Single-residue changes in an antibody Fv designed against a PPC domain-containing protein

The target is a PPC domain-containing protein from Halobacteria.

Target sequence: MEYREVNTTRKLLVRLRDGEELRAGIERAVDDAGADAGWFVGFGGLRNATLWFYDQEERRYDDRTFDEPLELTLCIGNVASVDGNTFAHTHVTVSDMRGNSVGGHLESAEAFVGEIYVELFEDAVERRSEATPVLETESWRSAAIDADPTAHEATGLTLNHTGSGDD

Starting Fv, with heavy chain (HC) and light chain (LC) each numbered sequentially: VH: QVQLQESGPGLVKPSETLSLTCAVSGYLIGDDDYWGWIRQPPGKGLEWIGSIFNGEFTNYNPSLKSRVTISVDTSKNQFSLKLSSVTAADTAVYYCAGGLFDGRVLFNWGQGTLVTVSS VL: QSVLTQPPSVSAAPGQKVTISCSGSSSNIGTFFVSWYQQLPGTAPKLLIYDSRKRRSGIPDRFSGSKSGTSATLGITGLQTGDEADYYCGTPARKGRIVFGGGTKLEIK

A model of the two together, with the target as the first chain:
């Protein structure tokens, strides 16, 4: 188990409009706010969604596209820096008109409407994009921790400083 | 800095198995990583051969009709390609690559190794 | 025959701009994001653009990408002689596959 303390003072309420791609819309909102990292939760309606799932019989990941109106009953994830760009790592649960639900890792979705609450982190978080080298330490790093060499080091996401002008 | 380097024989006889290894440096192969093999016949375009995600989940180009096996050896920090029953049509430069499973993005490529299938 | 269609070649003078198109279908570009790769003569491909519009770190802002419907476009402005290369679009396809375009040779005159 590894962890990192994060601080958040800024929050967004994002409305996605008909025709916007779900992940890109969240990323654009975070970019427009001048931030590099955060986490989000939301809901809405989708015109389509493509999810990943594990095929246990074939032992491979497959994607599945639902080209139909869907309820987005849960949209949750984090925004981190990948190769210097924001990336919304997004998981969803969607429901069809009969109430059958399916969830998974989101590849893409076209929003009909979305309402997303975002908590922005004061420090950047970097997600591994290039299979970063250093002993898994690149996955969950914070750049904003005090310079104490005994500070806990996280794997998963790497935090980067995002230009606080107040110092 | 992640670096990838292909190794294996440059000449393979028809009907035999082409076997290549990709050594990964600057990154420890483990969870949530995405590795692939791509080939390019002389003077032609890129063809995806297959990929392995999280050391376990494989996807292969259907045109290769299950002649492909991709695997990871975490003890050597390497991943490999085996292509069985090769013919002259399998002559190509073979690249290993790594990247992000989201969007199947190939951030890092090896330099490529030419494999010739000839008697 | 490539699943994604690109023009075989384009040409332009130094300092000009060029666009390279990539046409697919609803089962690839219409559903998934697009990547662009540059292959200089005698070298391995190099990622330029991913997620249709994001530049790889270290790639100058004169390279840009966009996607609309089942088509994607790579734009290059301020052309330099060092941009002479083959350019490939790539994207996921259904069932966890990756497909590439046939490549476009950019000639700088």
């Amino acid at each position: 188990m590894e962890y990192r303390e994060v601080n958040t003072t800024r929050k967004l309420l994002v409305r996605l409009r008909d025709g916007e791609e779900l992940r890109a819309g969240i990323e654009r909102a975070v970019d427009d706010a001048g931030a590099d990292a955060g986490w989000f939760v939301g809901f809405g309606g989708l015109r389509n969604a493509t999810l990943w799932f594990y095929d246990q019989e074939e032992r491979r990941y497959d994607d599945r596209t639902f080209d139909e109106p869907l309820e987005l009953t849960l949209c949750i994830g984090n925004v981190a820096s990948v190769d210097g760009n924001t990336f919304a790592h997004t998981h969803v649960t969607v429901s069809d008109m009969r109430g059958n639900s399916v969830g998974g890792h989101l590849e893409s979705a076209e929003a009909f409407v979305g309402e997303i609450y975002v908590e922005l982190f004061e420090d950047a978080v970097e997600r591994r994009s290039e299979a970063t080298p250093v002993l898994e330490t690149e996955s969950w790093r914070s750049a904003a921790i005090d310079a104490d060499p005994t500070a806990h080091e996280a794997t998963g996401l790497t935090l980067n400083h995002t230009g606080s002008g107040d110092d | 800095q992640v670096q990838l380097q292909e190794s294996g024989p440059g000449l393979v006889k028809p009907s035999e198995t082409l076997s290549l290894t990709c050594a990964v440096s600057g990154y420890l192969i483990g969870d949530d990583d995405y590795w692939g093999w791509i080939r390019q016949p002389p003077g032609k375009g890129l063809e995806w051969i297959g990929s392995i995600f999280n050391g376990e989940f494989t996807n292969y180009n259907p045109s290769l009709k299950s002649r492909v096996t991709i695997s990871v050896d975490t003890s050597k920090n390497q991943f490999s390609l085996k292509l069985s029953s090769v013919t002259a049509a399998d002559t190509a430069v073979y690249y290993c690559a790594g990247g992000l499973f989201d969007g199947r993005v190939l951030f890092n490529w090896g330099q490529g190794t030419l494999v010739t299938v000839s008697s | 025959q490539s699943v994604l269609t690109q023009p075989p070649s384009v040409s332009a003078a130094p300092g000009q701009k060029v666009t390279i198109s990539c046409s697919g279908s609803s089962s690839n570009i219409g559903t998934f994001f697009v990547s662009w790769y540059q292959q200089l003569p005698g070298t391995a491909p190099k990622l330029l653009i991913y997620d249709s519009r994001k530049r790889r770190s270290g790639i100058p802002d004169r390279f840009s990408g966009s996607k609309s419907g089942t088509s994607a476009t790579l734009g290059i402005t301020g052309l330099q002689t060092g941009d002479e290369a083959d350019y490939y679009c790539g994207t996921p396809a259904r069932k966890g596959r990756i497909v590439f375009g046939g490549g476009t040779k950019l000639e700088i005159k």

All structures and outcomes here come from computed predictions, and none is measured.

Mutant 1. LC F33L alters a CDR-L1 ring that rests against target E21, R23 and S108 in the starting design, which is the baseline until a mutant improves on it. Taken on its own, the change is predicted to disfavor binding. The pose shifts and leucine only grazes R23, suggesting that a broad, flat ring is needed to span these residues.

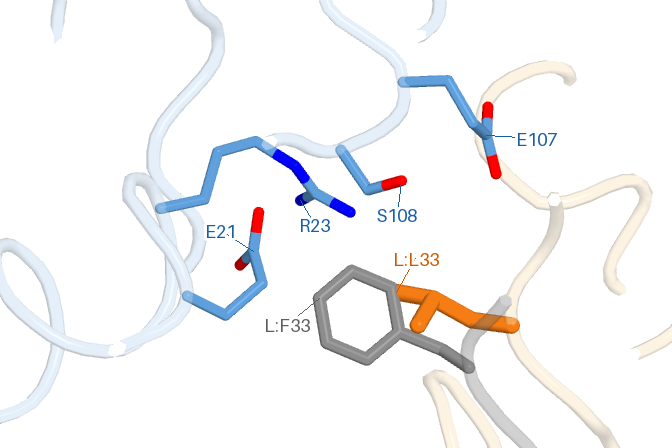
LC F33L near target E21, R23, E107 and S108, with the old side chain gray, the new one orange and target residues blue. Dashes in these pictures mark polar contacts in a single prediction; the text goes by what most predictions agree on, which may be fewer bonds.

Mutant 2. LC Y50H replaces a framework tyrosine that hydrogen-bonds to target N85 and the backbone of target V82. The takeaway is that predicted binding deteriorates sharply. No reliable pose emerges; the shorter histidine probably cannot reach the same partners.

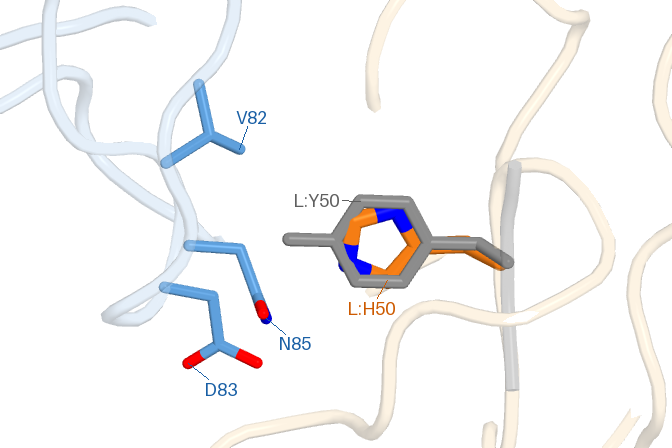
LC Y50H with target V82, D83 and N85.

Mutant 3. HC D102L changes a CDR-H3 aspartate that lies against target W52, F87 and H105 and hydrogen-bonds to the histidine. Under this change, modelled binding is better, and the mutant becomes the baseline. In a shifted pose, leucine contacts target V82 and F87. Replacing a charge with hydrocarbon on this nonpolar patch seems to outweigh the lost hydrogen bond.

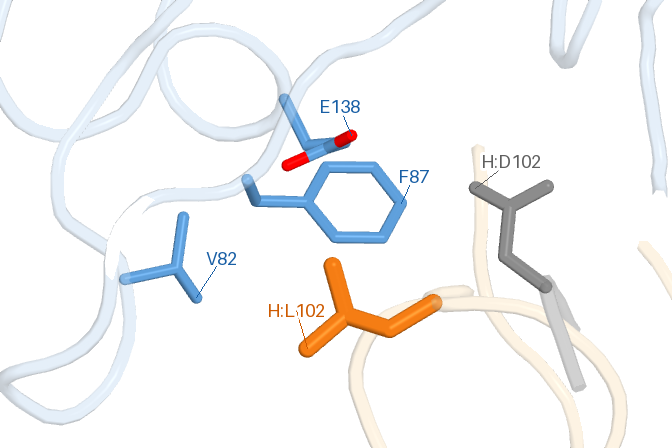
HC D102L with target V82, F87 and E138, the old binder superposed on the new pose.

Mutant 4. HC F107E exchanges a CDR-H3 ring that sits against target D83. The computed call is much worse. The complex cannot be placed with confidence, plausibly because glutamate removes the ring's packing and brings a negative charge beside D83.

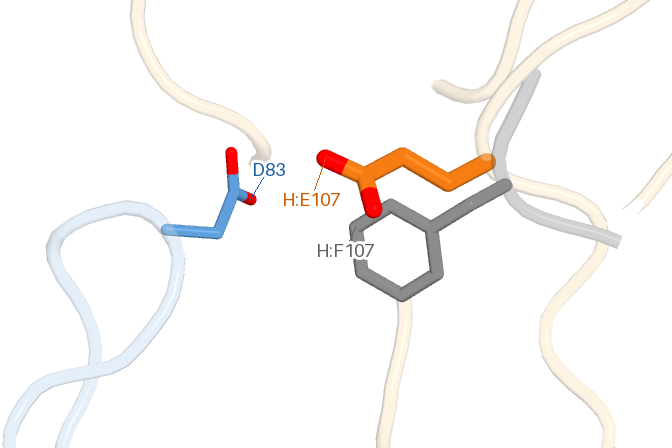
HC F107E with target D83, the mutant superposed on the baseline pose.

Mutant 5. HC E56T acts on a CDR-H2 glutamate that lies along target R59 and forms a salt bridge with it. With threonine in place, the Fv is predicted to bind more loosely. The new residue scarcely reaches R59, and as the pose moves, HC F57 leaves target R60 while HC L102 meets target W52. Threonine may be too short to support the arginine.

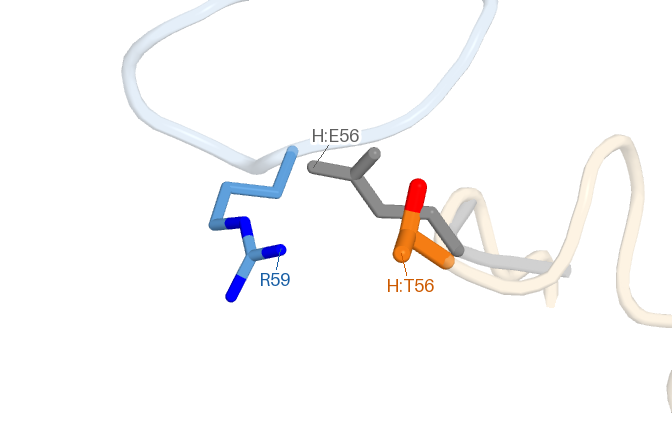
HC E56T with target R59, the old binder superposed on the new pose.

Mutant 6. LC R53V replaces a CDR-L2 arginine in marginal contact with target A24 and E27. By itself, the change appears strongly unfavorable to predicted binding. No dependable pose results. Such light contacts do not explain so large a loss, although longer-range attraction to E27 may contribute.

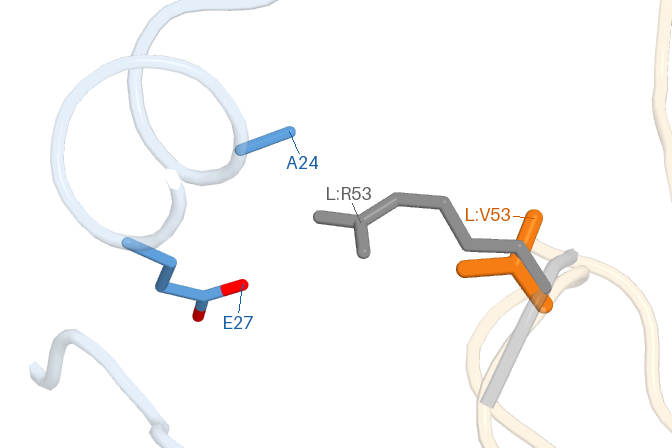
LC R53V with target A24 and E27.

Mutant 7. HC D32S changes a CDR-H1 aspartate close to the like-charged target D166. The upshot is that expected binding deteriorates. Serine finds no stable partner, and in the altered pose LC F32 loses target D63 while LC R53 approaches the like-charged target R28. These indirect effects may offset any relief of repulsion.

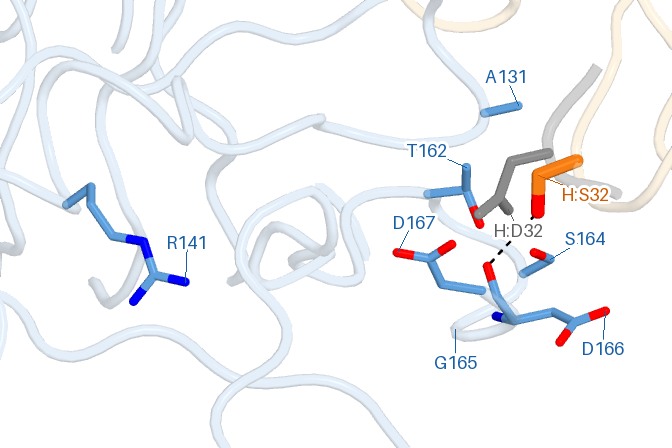
HC D32S with target residues including R141, D166 and D167.

Mutant 8. HC D32Y puts an aromatic ring at the same position near target D166. With this change, predicted binding is worse. The pose shifts, bringing the tyrosine against target E138 and HC Y27 against target T132. Both small and large neutral replacements thus fall short of aspartate, for reasons the direct contacts leave unclear.

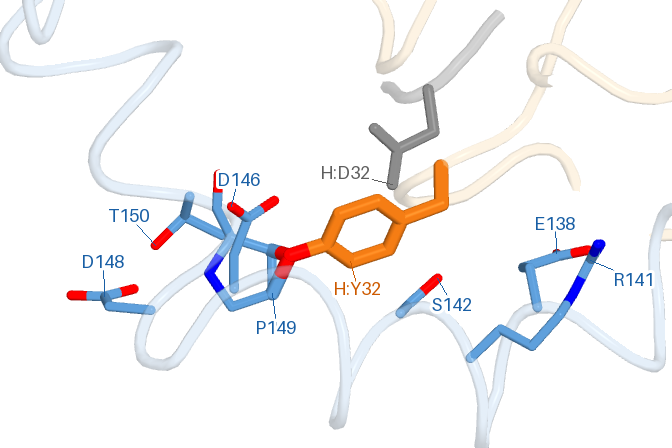
HC D32Y with target residues including E138, R141 and D146.

Mutant 9. LC A93N enlarges a CDR-L3 alanine that only brushes target D63. The call from the prediction is far worse. There is no trustworthy pose to inspect. Asparagine might crowd or reshape the loop, but the contacts do not establish a cause.

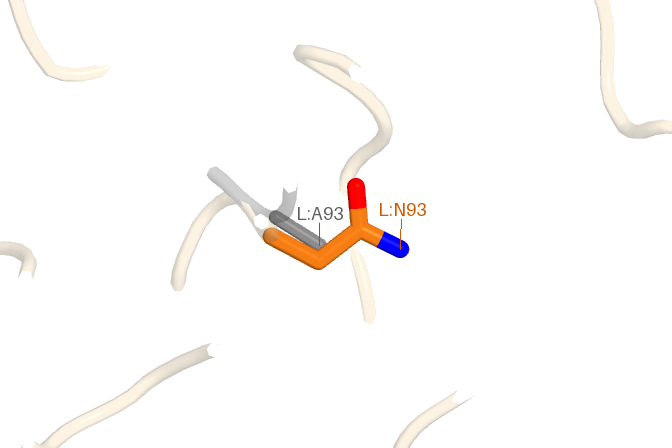
Close-up of LC A93N, with no target residue near enough to be drawn.

Mutant 10. HC R104T replaces a CDR-H3 arginine that leans on target W52 and forms salt bridges with target D63 and E107. Once it is introduced, the Fv is expected to bind far more loosely. The model settles on no convincing pose. Threonine presumably lacks the reach and positive charge that suit this acidic patch.

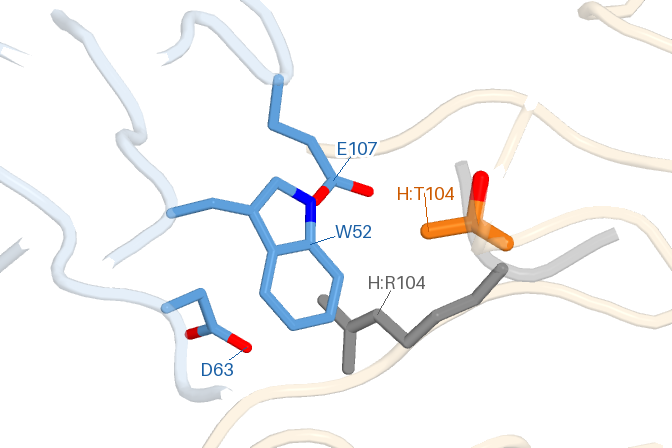
HC R104T with target W52, D63 and E107, the mutant superposed on the baseline pose.

Mutant 11. LC S57T adds a methyl group to a CDR-L2 serine that touches target D83 and hydrogen-bonds to it through the LC backbone. In isolation, the change appears roughly neutral for predicted binding, so serine stays. Threonine adds hydrogen bonds to D83, but the pose moves, HC F57 and F101 leave target Y61, and HC R104 loses its salt bridge to target E107. Gains and losses seem to cancel.

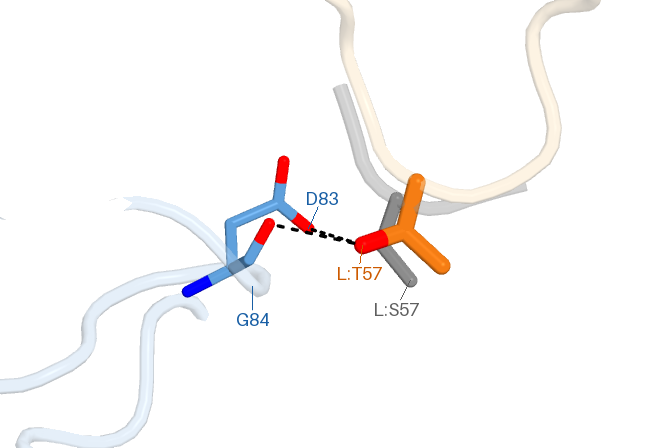
LC S57T with target D83 and G84.

Mutant 12. LC D51N neutralizes a CDR-L2 aspartate that forms a salt bridge with target R23 while lying near the like-charged target E27. The takeaway here is a steep decline in modelled binding. No reliable pose is found. Because asparagine is nearly the same size, the charge pairing with R23 probably matters more than repulsion from E27.

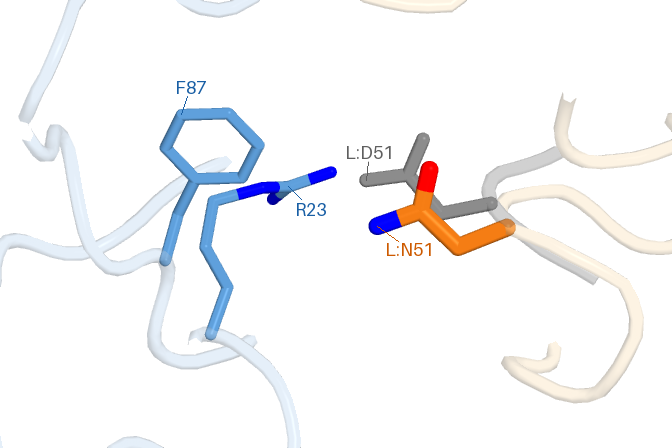
LC D51N with target R23 and F87.

Mutant 13. HC G103M adds a side chain at a CDR-H3 position with no consistent target contact. Under this change, computed binding is better, and the new baseline carries it alongside HC D102L. Methionine settles on target V82 and F87, and in the adjusted pose HC L102 reaches target H89 and LC F33 meets target S108. Fuller coverage of the nonpolar patch likely compensates as HC F57 leaves target Y61, and HC R104 and LC F32 leave target D63.

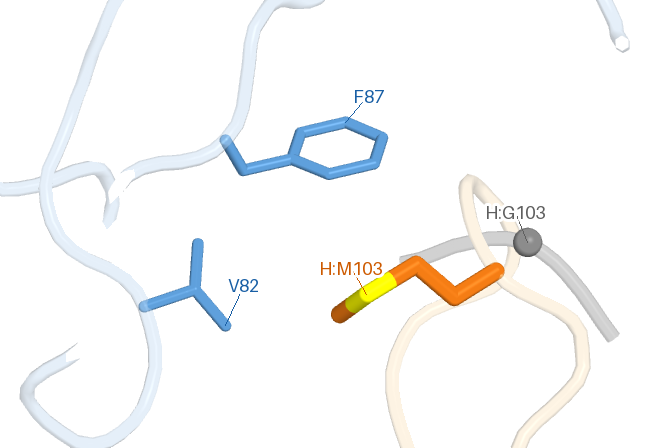
HC G103M with target V82 and F87.

Mutant 14. HC E56Y returns to the glutamate that flanks target R59 and pairs with its charge. The predicted call is little difference, and glutamate is retained. The pose shifts, and tyrosine lies against R59 without a salt bridge. Considered with HC E56T, this suggests that reaching along the arginine matters more than carrying a negative charge.

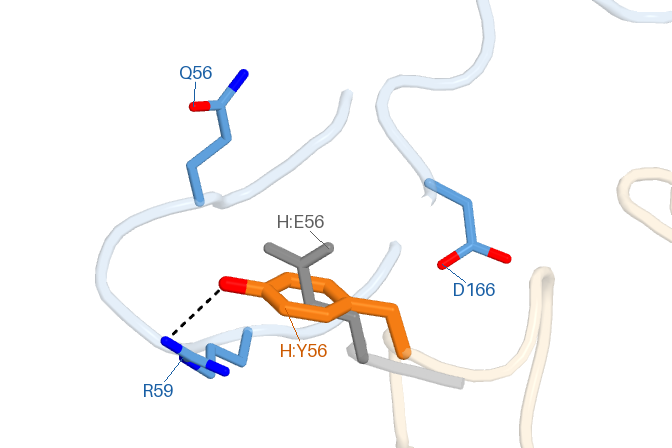
HC E56Y with target Q56, R59 and D166.

Mutant 15. HC T58E changes a CDR-H2 residue whose backbone hydrogen-bonds to the backbone of target R59. With glutamate there, the Fv is predicted to bind about as before, so the baseline stands. The bond survives a shift in pose, as might be expected of a contact that does not use the side chain.

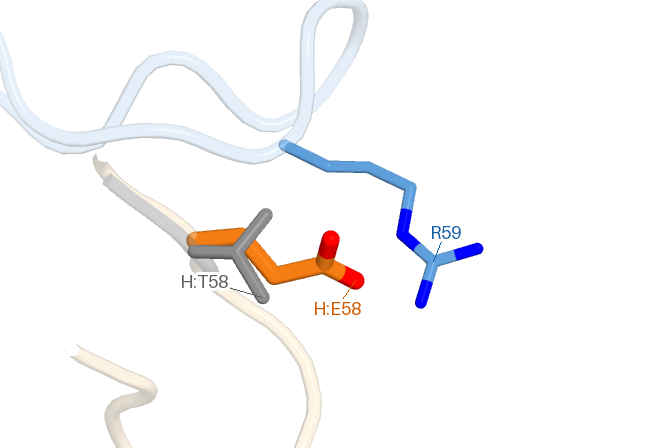
HC T58E with target R59.

Mutant 16. HC R104P revisits the CDR-H3 arginine, which in the current baseline only skims target E107. Taken alone, the change appears to disfavor modelled binding. In the shifted pose, proline contacts target W52, LC F32 gains target W52 and D63, and HC N54 meets target Y54. As with threonine, losing a long, positive side chain near acidic residues may be the cost, and proline may also constrain the loop.

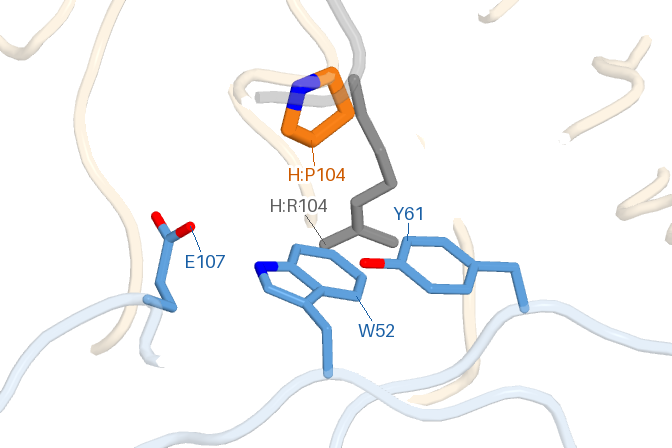
HC R104P with target W52, Y61 and E107.

Mutant 17. HC F53V shrinks a CDR-H2 residue that presses against target Y54. The upshot is that predicted binding improves, and the change is kept. The pose shifts so that valine touches both target Y54 and Y61, while HC Y34 now contacts and hydrogen-bonds to Y61. The smaller side chain probably makes room for this closer fit.

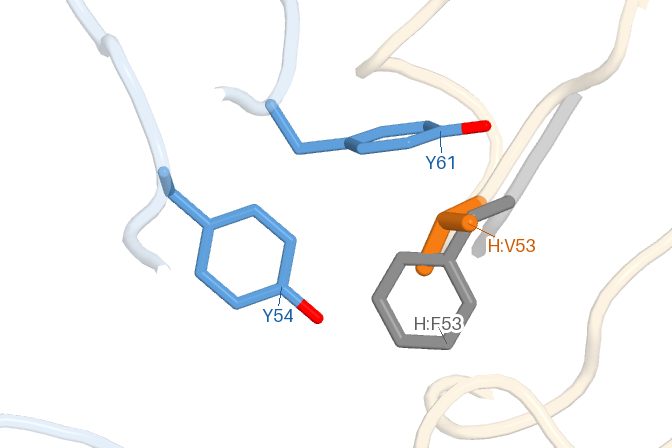
HC F53V with target Y54 and Y61.

The best design combines HC D102L, G103M and F53V with the original LC. Its predicted binding is far better than that of the starting Fv, although confidence in the modelled interface is only moderate.

Final sequence: VH: QVQLQESGPGLVKPSETLSLTCAVSGYLIGDDDYWGWIRQPPGKGLEWIGSIVNGEFTNYNPSLKSRVTISVDTSKNQFSLKLSSVTAADTAVYYCAGGLFLMRVLFNWGQGTLVTVSS VL: QSVLTQPPSVSAAPGQKVTISCSGSSSNIGTFFVSWYQQLPGTAPKLLIYDSRKRRSGIPDRFSGSKSGTSATLGITGLQTGDEADYYCGTPARKGRIVFGGGTKLEIK

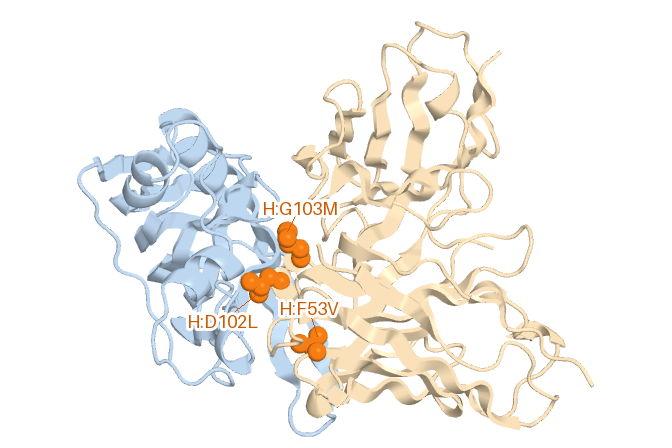
The final complex, with the target pale blue, the binder pale orange and side chains that differ from the start as orange spheres.

Against this target, the predictions favor hydrophobic coverage bordered by matched charges. Target V82 and F87, with W52 and H89, suit aliphatic side chains such as leucine and methionine at HC 102 and 103. Target Y54 and Y61 suit a compact valine at HC 53, accompanied by the rings of HC Y34, F57 and F101. Target R59 appears to need a far-reaching side chain at HC 56, either glutamate or tyrosine.

Around this core, the predictions favor keeping HC R104 near target E107, LC D51 opposite target R23 and LC R53 near target E27. They also favor the aromatic residues LC F33 over target R23, LC Y50 beside target V82 and N85, and HC F107 against target D83. Changes to avoid include shrinking these rings, removing these charges and placing an acid beside target D83. HC D32 and LC A93 are also best retained, even though their modelled contacts give little reason to expect it.